The target is an HPr domain-containing protein from Bacteroidota, or possibly a single domain of it. Its binding site is a largely hydrophobic helical surface, bordered by loops and positively charged side chains.

Target sequence: MISKEYIITDPDGIHARPAANLIKIGRKFQSTIQIKKDKDPIELNSMIGLMTLGAKGGDSIMLTIEGEDELEAAQAIEDFFQNELSKP

Starting minibinder, 94 residues: MSLYEQMLIAFSNGDVDGFVSIAKKLKNSKNALIIAKFAHFFILMSDDEETIKKARKLLLELAGSEDIAKKIEKEIDDMPISKLYEEYKFLVSQ

The two are predicted to dock like this:
Amino acid sequence: MISKEYIITDPDGIHARPAANLIKIGRKFQSTIQIKKDKDPIELNSMIGLMTLGAKGGDSIMLTIEGEDELEAAQAIEDFFQNELSKP
Amino acid sequence: MSLYEQMLIAFSNGDVDGFVSIAKKLKNSKNALIIAKFAHFFILMSDDEETIKKARKLLLELAGSEDIAKKIEKEIDDMPISKLYEEYKFLVSQ
């Protein structure tokens, strides 16, 4: 099991194209990937779950990754958040 | 359960065939352009060529023209998912 916290920097939260890419990551790996802000965690392969997450600028989110390919999944998630955070 | 609710359950499950089947029944509704936004989101989240082809065909059909379809694509690409969720809730209420 790998857990890591990320901070959402965009004041409007996650935009549709990055969100779609994040869902693709959640569906690519065998590992279970969950994301949590304040309430029950949602699975990253869930479009409605991600939409209801309500993450916006300044919010902290917890990613939890567990499975046979959890190291690869964790790297893909880290790369995603580094690319999102590097965009203006 | 309404057609909108059934369509959005298919959307939530990533079921492009279910989504397209129901969306076609709603293509003449006042909500066709809103449904097109969700068709584009299928395109964004898929690496499967067949899924993309089906969703793109639906998007063009709902938009009624390539120019309108391109405007919808651009709008969604830049949209916060919180706004897309507002439209999701609107469709559920129909």

At the start, binder helices 1, 3 and 6 cover a nonpolar patch that includes target Ala16, Ala19, Ala20, Met47, Ile48, Leu50 and Met51. Binder helix 5 and the following loop run beside target His15 to Arg17. All structures and binding outcomes here are computational estimates, and none has been measured. Each trial edits the baseline, meaning the best design so far, and is compared with it.

## Trial 1: Asn13

The edit puts glutamine in place of Asn13, a residue of binder helix 1 with no consistent target contact. Predicted binding is about the same, and the baseline stands. The longer amide also finds no lasting partner, which probably explains the indifference.

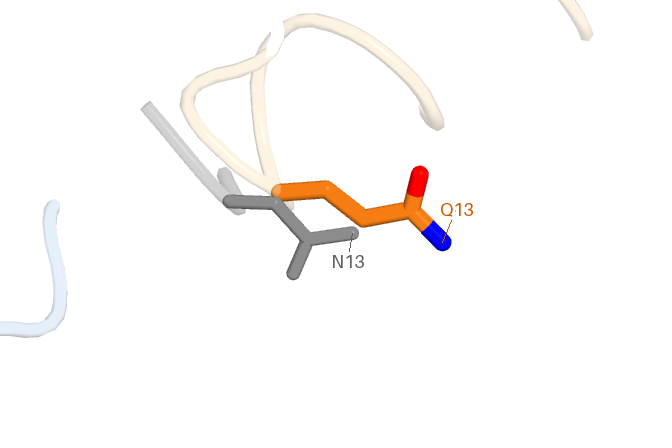
Glutamine (orange) in place of binder Asn13 (gray), with no target residue (blue in the close-ups) near enough to draw. Throughout, dashed lines are the polar contacts of just the one model drawn; the discussion ignores those that don't recur across predictions.

## Trial 2: Tyr88

Phenylalanine goes in place of Tyr88, which rests against target Ile48 from binder helix 6. The modelled interface holds level, so tyrosine stays. The new ring meets Ile48 too, suggesting that the hydroxyl adds little.

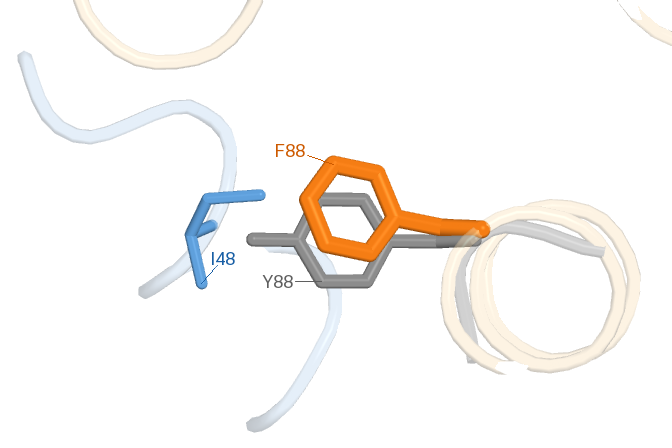
Phenylalanine in place of binder Tyr88, beside target Ile48.

## Trial 3: Phe38 and Ser46

The binder receives glutamine in place of both Phe38, in helix 3, and Ser46, in the following loop. The old residues only graze target Met51 and Lys24, respectively. The variant is a better predicted binder, and both edits enter the baseline.

Gln38 has no persistent target contact, Gln46 still just brushes Lys24, and binder Phe41 loses touch with target Ile23. These contacts do not explain the gain, and neither edit can be credited alone.

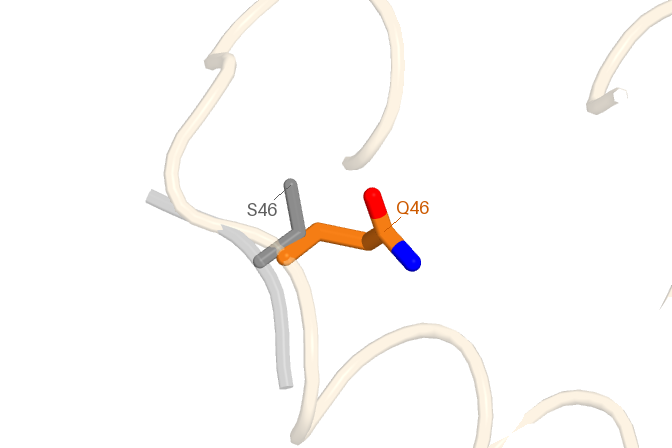
Glutamine in place of binder Ser46, with no target residue close enough to show.

## Trial 4: Asp77

This trial puts serine in place of Asp77 in binder helix 5. The aspartate holds target Arg17 through a salt bridge and a hydrogen bond between their backbones. Predicted binding is weaker, and the edit is dropped.

Serine hydrogen-bonds to Arg17, while binder Leu44 gains contact with target Ala16 and binder Leu84 loses target Met51. The likely cost is the missing charge, since a neutral hydroxyl cannot form a salt bridge.

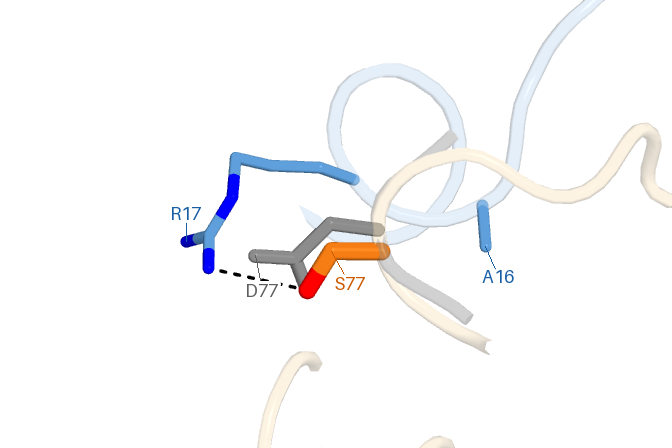
Serine in place of binder Asp77, with target Ala16 and Arg17.

## Trial 5: Tyr85

Phenylalanine is tried in place of Tyr85, which lies against target Met51 and Thr52 from binder helix 6. Predicted binding hardly moves, and the baseline is unchanged. Phenylalanine keeps the same partners, so the ring appears to do the work.

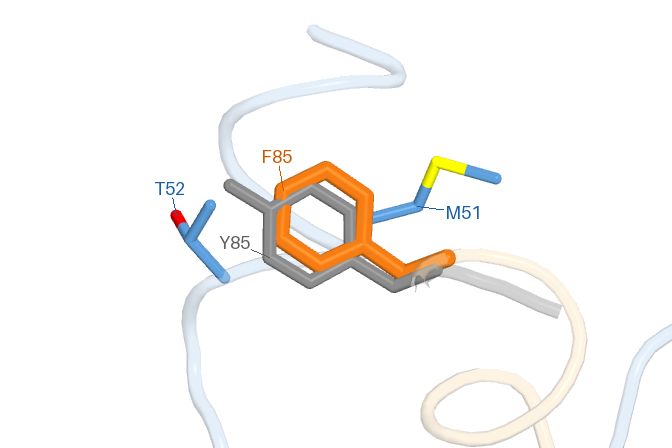
Phenylalanine in place of binder Tyr85, next to target Met51 and Thr52.

## Trial 6: Phe41 and Pro80

The edits are alanine in place of Phe41 and valine in place of Pro80. From binder helix 3, Phe41 covers target Ala16, Ala20, Met47 and Met51. Pro80, in the loop before helix 6, touches target Asp12 and His15. The modelled interface deteriorates sharply, and neither edit is kept.

The variant cannot be placed reliably on the target, so its contacts are unknown. Alanine may leave a hydrophobic gap, and losing proline may loosen the loop, but their effects cannot be separated.

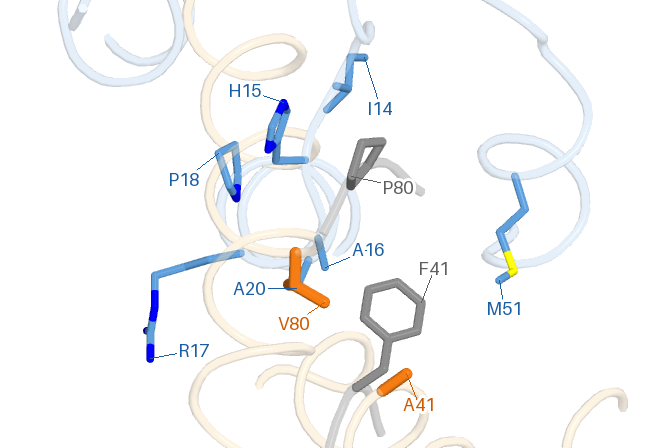
Alanine in place of binder Phe41 and valine in place of Pro80, overlaid on the baseline's pose near target residues including His15, Ala16, Ala20 and Met51.

## Trial 7: Ser12

Aspartate goes in place of Ser12, which sits in binder helix 1 and only skims target Met47 and Ile48. The modelled interface improves, and this variant becomes the baseline.

The aspartate nestles against target Ser46 and Ile48, hydrogen-bonding to Ser46 and to the backbone of Met47 and Ile48. Its own backbone bonds to target Arg27. Elsewhere, binder Phe11 gains target Ile48 and binder Leu44 gains target Ala16, while binder Phe41 and Leu84 lose target Ala20 and Met51, respectively. Met47 and Ile48 begin a target helix, where exposed backbone NH groups suit a carboxylate, so capping that helix plausibly explains the gain.

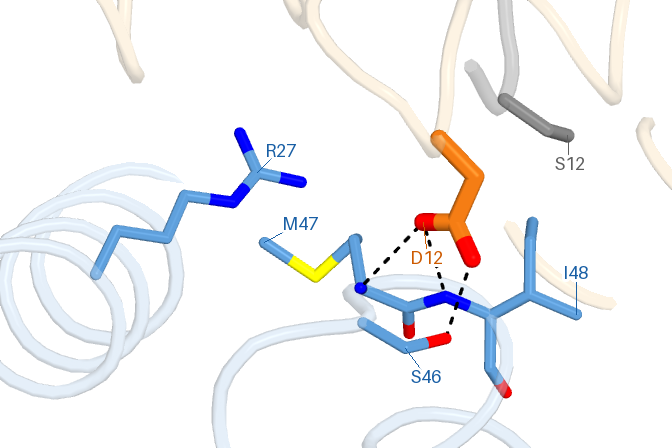
Aspartate in place of binder Ser12, with target Arg27, Ser46, Met47 and Ile48.

## Trial 8: Asp78

The edit is histidine in place of Asp78 in binder helix 5, whose backbone hydrogen-bonds to target His15. The variant is a comparable predicted binder and is not adopted. The bond persists, probably because it does not rely on the binder's side chain.

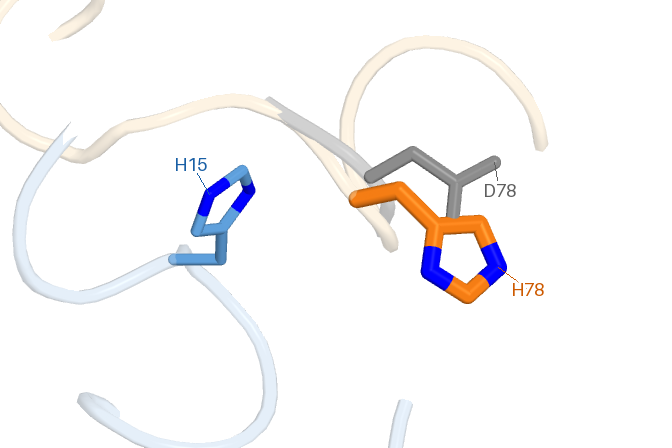
Histidine in place of binder Asp78, beside target His15.

## Trial 9: Ile81

Tyrosine goes in place of Ile81, at the start of binder helix 6. Isoleucine fits among target Ile14, Ala19, Leu50 and Met51, and shares a backbone hydrogen bond with Ile14. Predicted binding is much weaker, so isoleucine stays.

Tyrosine retains that bond and adds another to the backbone of target Met47, but stops packing against Ile14. Binder Phe11 and Leu44 lose the contacts gained in trial 7, while Phe41 and Leu84 recover those lost there. The ring may be too bulky for this hollow, shifting how the binder sits.

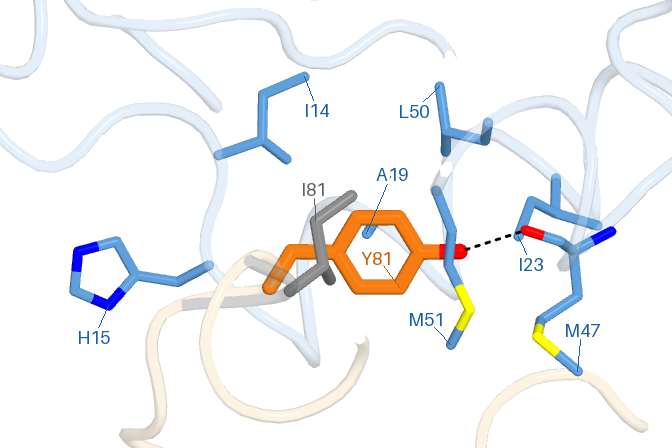
Tyrosine in place of binder Ile81, among target residues including Ile14, Ala19, Met47, Leu50 and Met51.

## Trial 10: Asp12 and Asp77

The binder takes lysine in place of Asp12 and leucine in place of Asp77. The first aspartate hydrogen-bonds along target Ser46 to Ile48, and the second pairs with target Arg17. The result is a far poorer predicted binder, and both edits are discarded.

Lys12 finds no stable partner. Leu77 touches Arg17 and bonds to it backbone to backbone, without a salt bridge. Binder Phe11 also loses target Met47, and binder Phe41 and Leu44 lose target Ala16. Removing both carboxylates probably undoes the polar anchoring, though each edit's share is unknown.

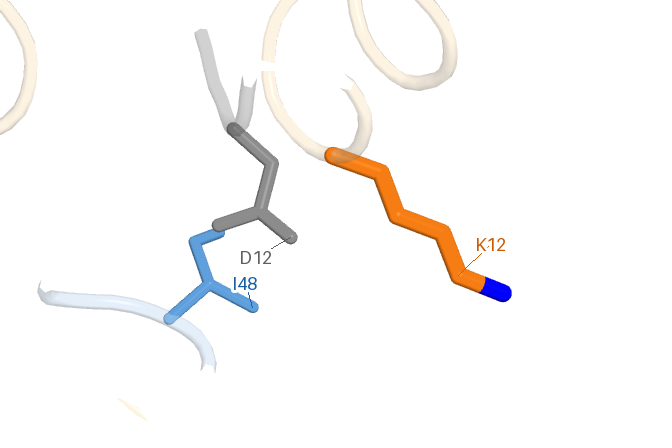
Lysine in place of binder Asp12 near target Ile48, with the old binder superimposed on the new pose.

## Trial 11: Ile81

Here phenylalanine stands in place of binder Ile81, whose side chain contacts target Ile14, Ala19, Leu50 and Met51. The modelled interface deteriorates greatly, and the baseline stands.

As with tyrosine, the backbone bond to Ile14 survives while the packing against it disappears. Surrounding contacts shift similarly, and binder Pro80 loses target Asp12. Both aromatic residues fare badly, which points to the ring rather than the hydroxyl.

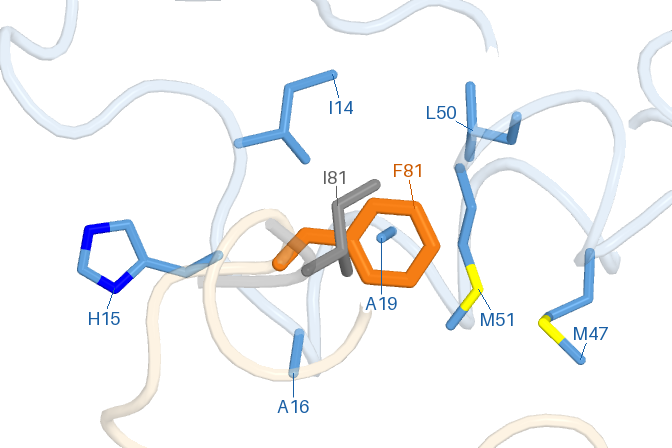
Phenylalanine in place of binder Ile81, with target residues including Ile14, Ala19, Leu50 and Met51.

## Trial 12: Asp12

Methionine is tried in place of binder Asp12, which hydrogen-bonds with target Arg27, Ser46, Met47 and Ile48. Predicted binding is weaker, and aspartate is retained.

Methionine merely leans on Ile48, and the packing changes elsewhere from trial 7 are reversed. Hydrophobic contact seems a poor substitute for hydrogen bonds at this helix end.

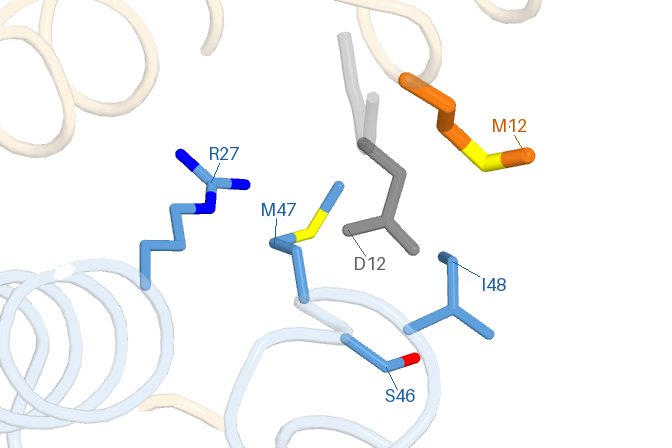
Methionine in place of binder Asp12, with target Arg27, Ser46, Met47 and Ile48.

## Trial 13: Ile76

This trial puts alanine in place of Ile76, a residue of binder helix 5 that just reaches target Ala16. Predicted binding is essentially unchanged, as is the baseline. Alanine makes the same glancing contact, so the larger side chain apparently offers the interface little.

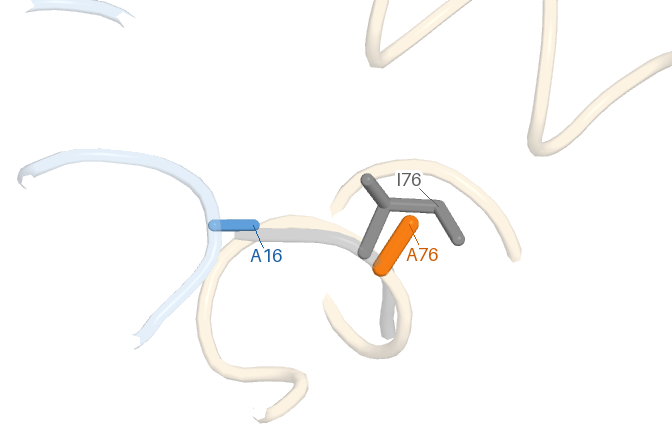
Alanine in place of binder Ile76, near target Ala16.

## Trial 14: Met45 and Ile81

The binder receives tryptophan in place of Met45 and leucine in place of Ile81. Met45, in helix 3, lies over target Ala20, Ile23 and Met47, while Ile81 occupies the hollow beside target Ile14. The modelled interface is about as good as before, and neither edit is carried forward.

Tryptophan keeps methionine's partners and reaches target Arg27. Binder Leu84 gains target Ala16, and binder Phe11 loses target Ile48. Leucine, unlike the aromatic residues, preserves all of isoleucine's contacts. That fits an aliphatic preference at position 81, although the paired edits could offset each other.

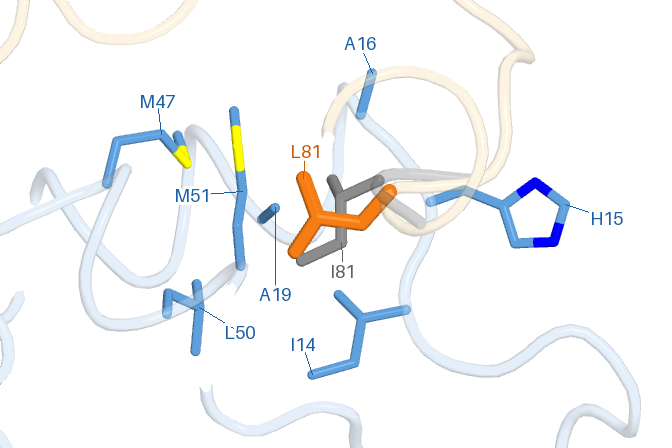
Leucine in place of binder Ile81, among target residues including Ile14, Ala19, Leu50 and Met51.

## Trial 15: Phe41

Leucine goes in place of Phe41 in binder helix 3, where the ring now touches target Ala16, Met47 and Met51. Predicted binding is stronger, and Leu41 joins the baseline.

Of those partners, leucine keeps only Met47, so the contacts do not account for the gain. A somewhat smaller hydrophobic side chain may simply fit with less strain.

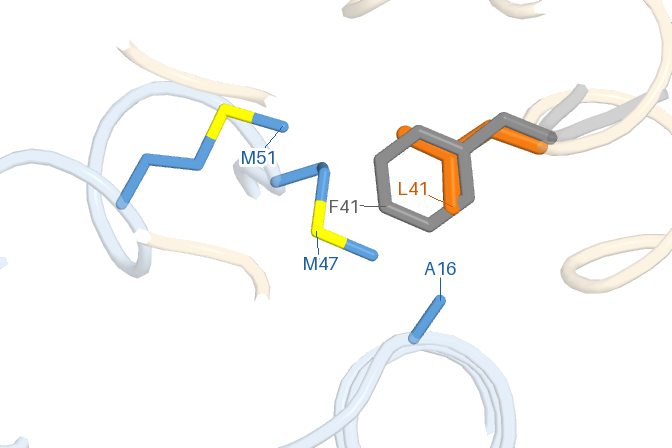
Leucine in place of binder Phe41, with target Ala16, Met47 and Met51.

## Trial 16: Leu84

The edit is alanine in place of Leu84 in binder helix 6, which has only marginal contact with target Ala16 and Met51. The variant is a similar predicted binder, and leucine stays. Alanine settles against Met51 and binder Ile81 reaches Ala16, so small adjustments may compensate for the lost bulk.

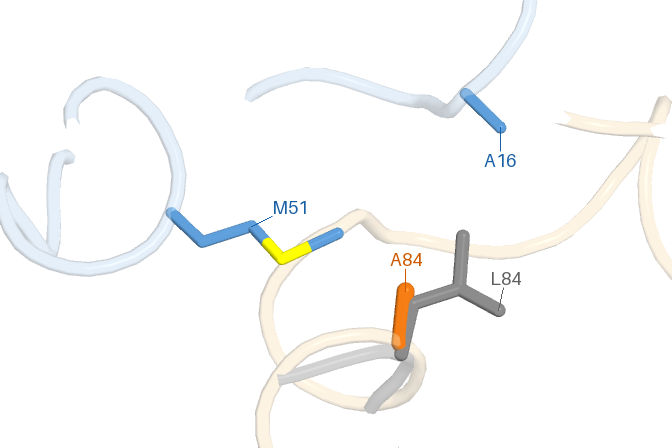
Alanine in place of binder Leu84, beside target Ala16 and Met51.

## Trial 17: Leu44 and Met79

This trial combines phenylalanine in place of Leu44 with leucine in place of Met79. Leu44, in binder helix 3, rests on target Arg17, and Met79, in a binder loop, shares a backbone hydrogen bond with target Ala16. Predicted binding is far weaker, and both edits are dropped.

Leu79 keeps the backbone bond, and Phe44 spreads over target Ala16, Arg17 and Ala20. Binder Leu41 gains target Ala16, while binder Phe11 loses target Ile48. The ring may crowd the target helix, or Leu79 may disturb the binder's own packing; this trial cannot distinguish them.

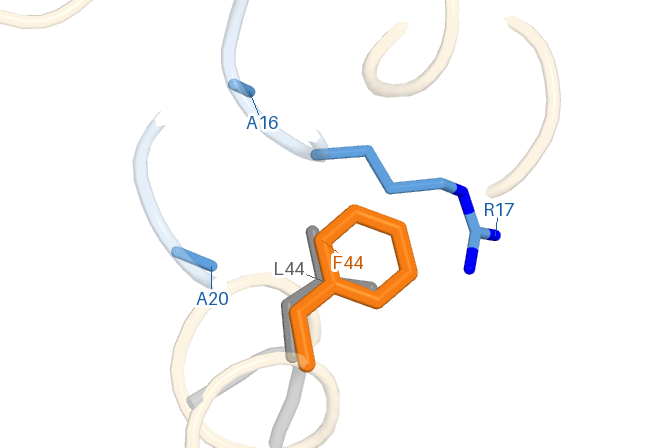
Phenylalanine in place of binder Leu44, with target Ala16, Arg17 and Ala20.

## Trial 18: Leu44

Tyrosine goes in place of binder Leu44, which lies against target Arg17. The variant is a poorer predicted binder, and the baseline stands.

Tyrosine hydrogen-bonds to Arg17 and touches both it and target Ala20, while binder Leu84 gains target Met51. The added contacts do not explain the loss. Together with trial 17, the result suggests that an aromatic ring fits here less well than leucine.

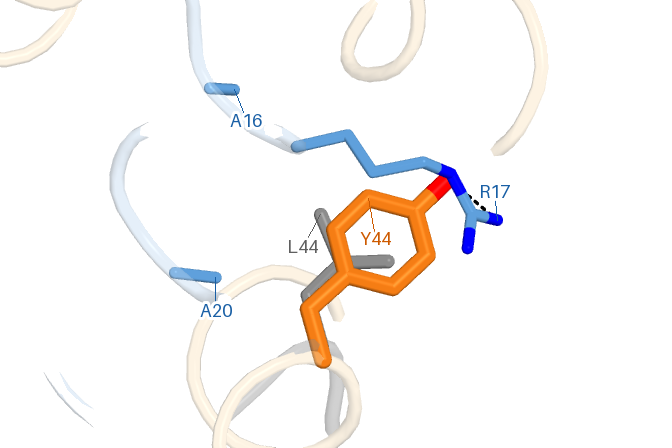
Tyrosine in place of binder Leu44, with target Ala16, Arg17 and Ala20.

## What the target wants

The best design is the variant from trial 15, carrying Asp12, Gln38, Leu41 and Gln46. It is a far better predicted binder than the start, and its interface is modelled with confidence.

Final sequence: MSLYEQMLIAFDNGDVDGFVSIAKKLKNSKNALIIAKQAHLFILMQDDEETIKKARKLLLELAGSEDIAKKIEKEIDDMPISKLYEEYKFLVSQ

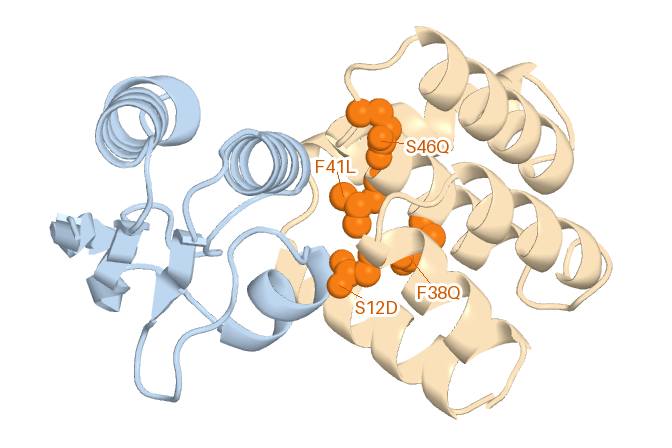
The whole final complex, with the target pale blue, the binder pale orange and side chains that differ from the start as orange spheres.

The predictions favor a hydrophobic centre flanked by acidic anchors. Binder Asp12 appears to cap the target helix beginning at Met47, and binder Asp77 pairs with target Arg17. Replacing either weakens predicted binding. Binder Asp47 also forms a salt bridge with target Lys24, though no trial tests it.

In the centre, the predictions favor medium-sized aliphatic side chains on the binder: isoleucine, or perhaps leucine, at 81 beside target Ile14, leucine at 41 against target Met47, and leucine at 44 against target Arg17. Binder Phe11 and Met45 extend this packing, as do the rings at 85 and 88, where either hydroxyl seems dispensable. Binder residues 77 to 81 also supply backbone hydrogen bonds along target Ile14 to Arg17, so the shape of that stretch is probably worth preserving.

The predictions argue against aromatic rings at binder positions 81 and 44, against losing the carboxylate at 12 or 77, and against combining alanine at 41 with valine at 80. Positions 13, 76, 78 and 84 tolerate the substitutions tried. On this surface, modelled binding seems to depend more on side-chain fit and well-placed charge than on adding contacts.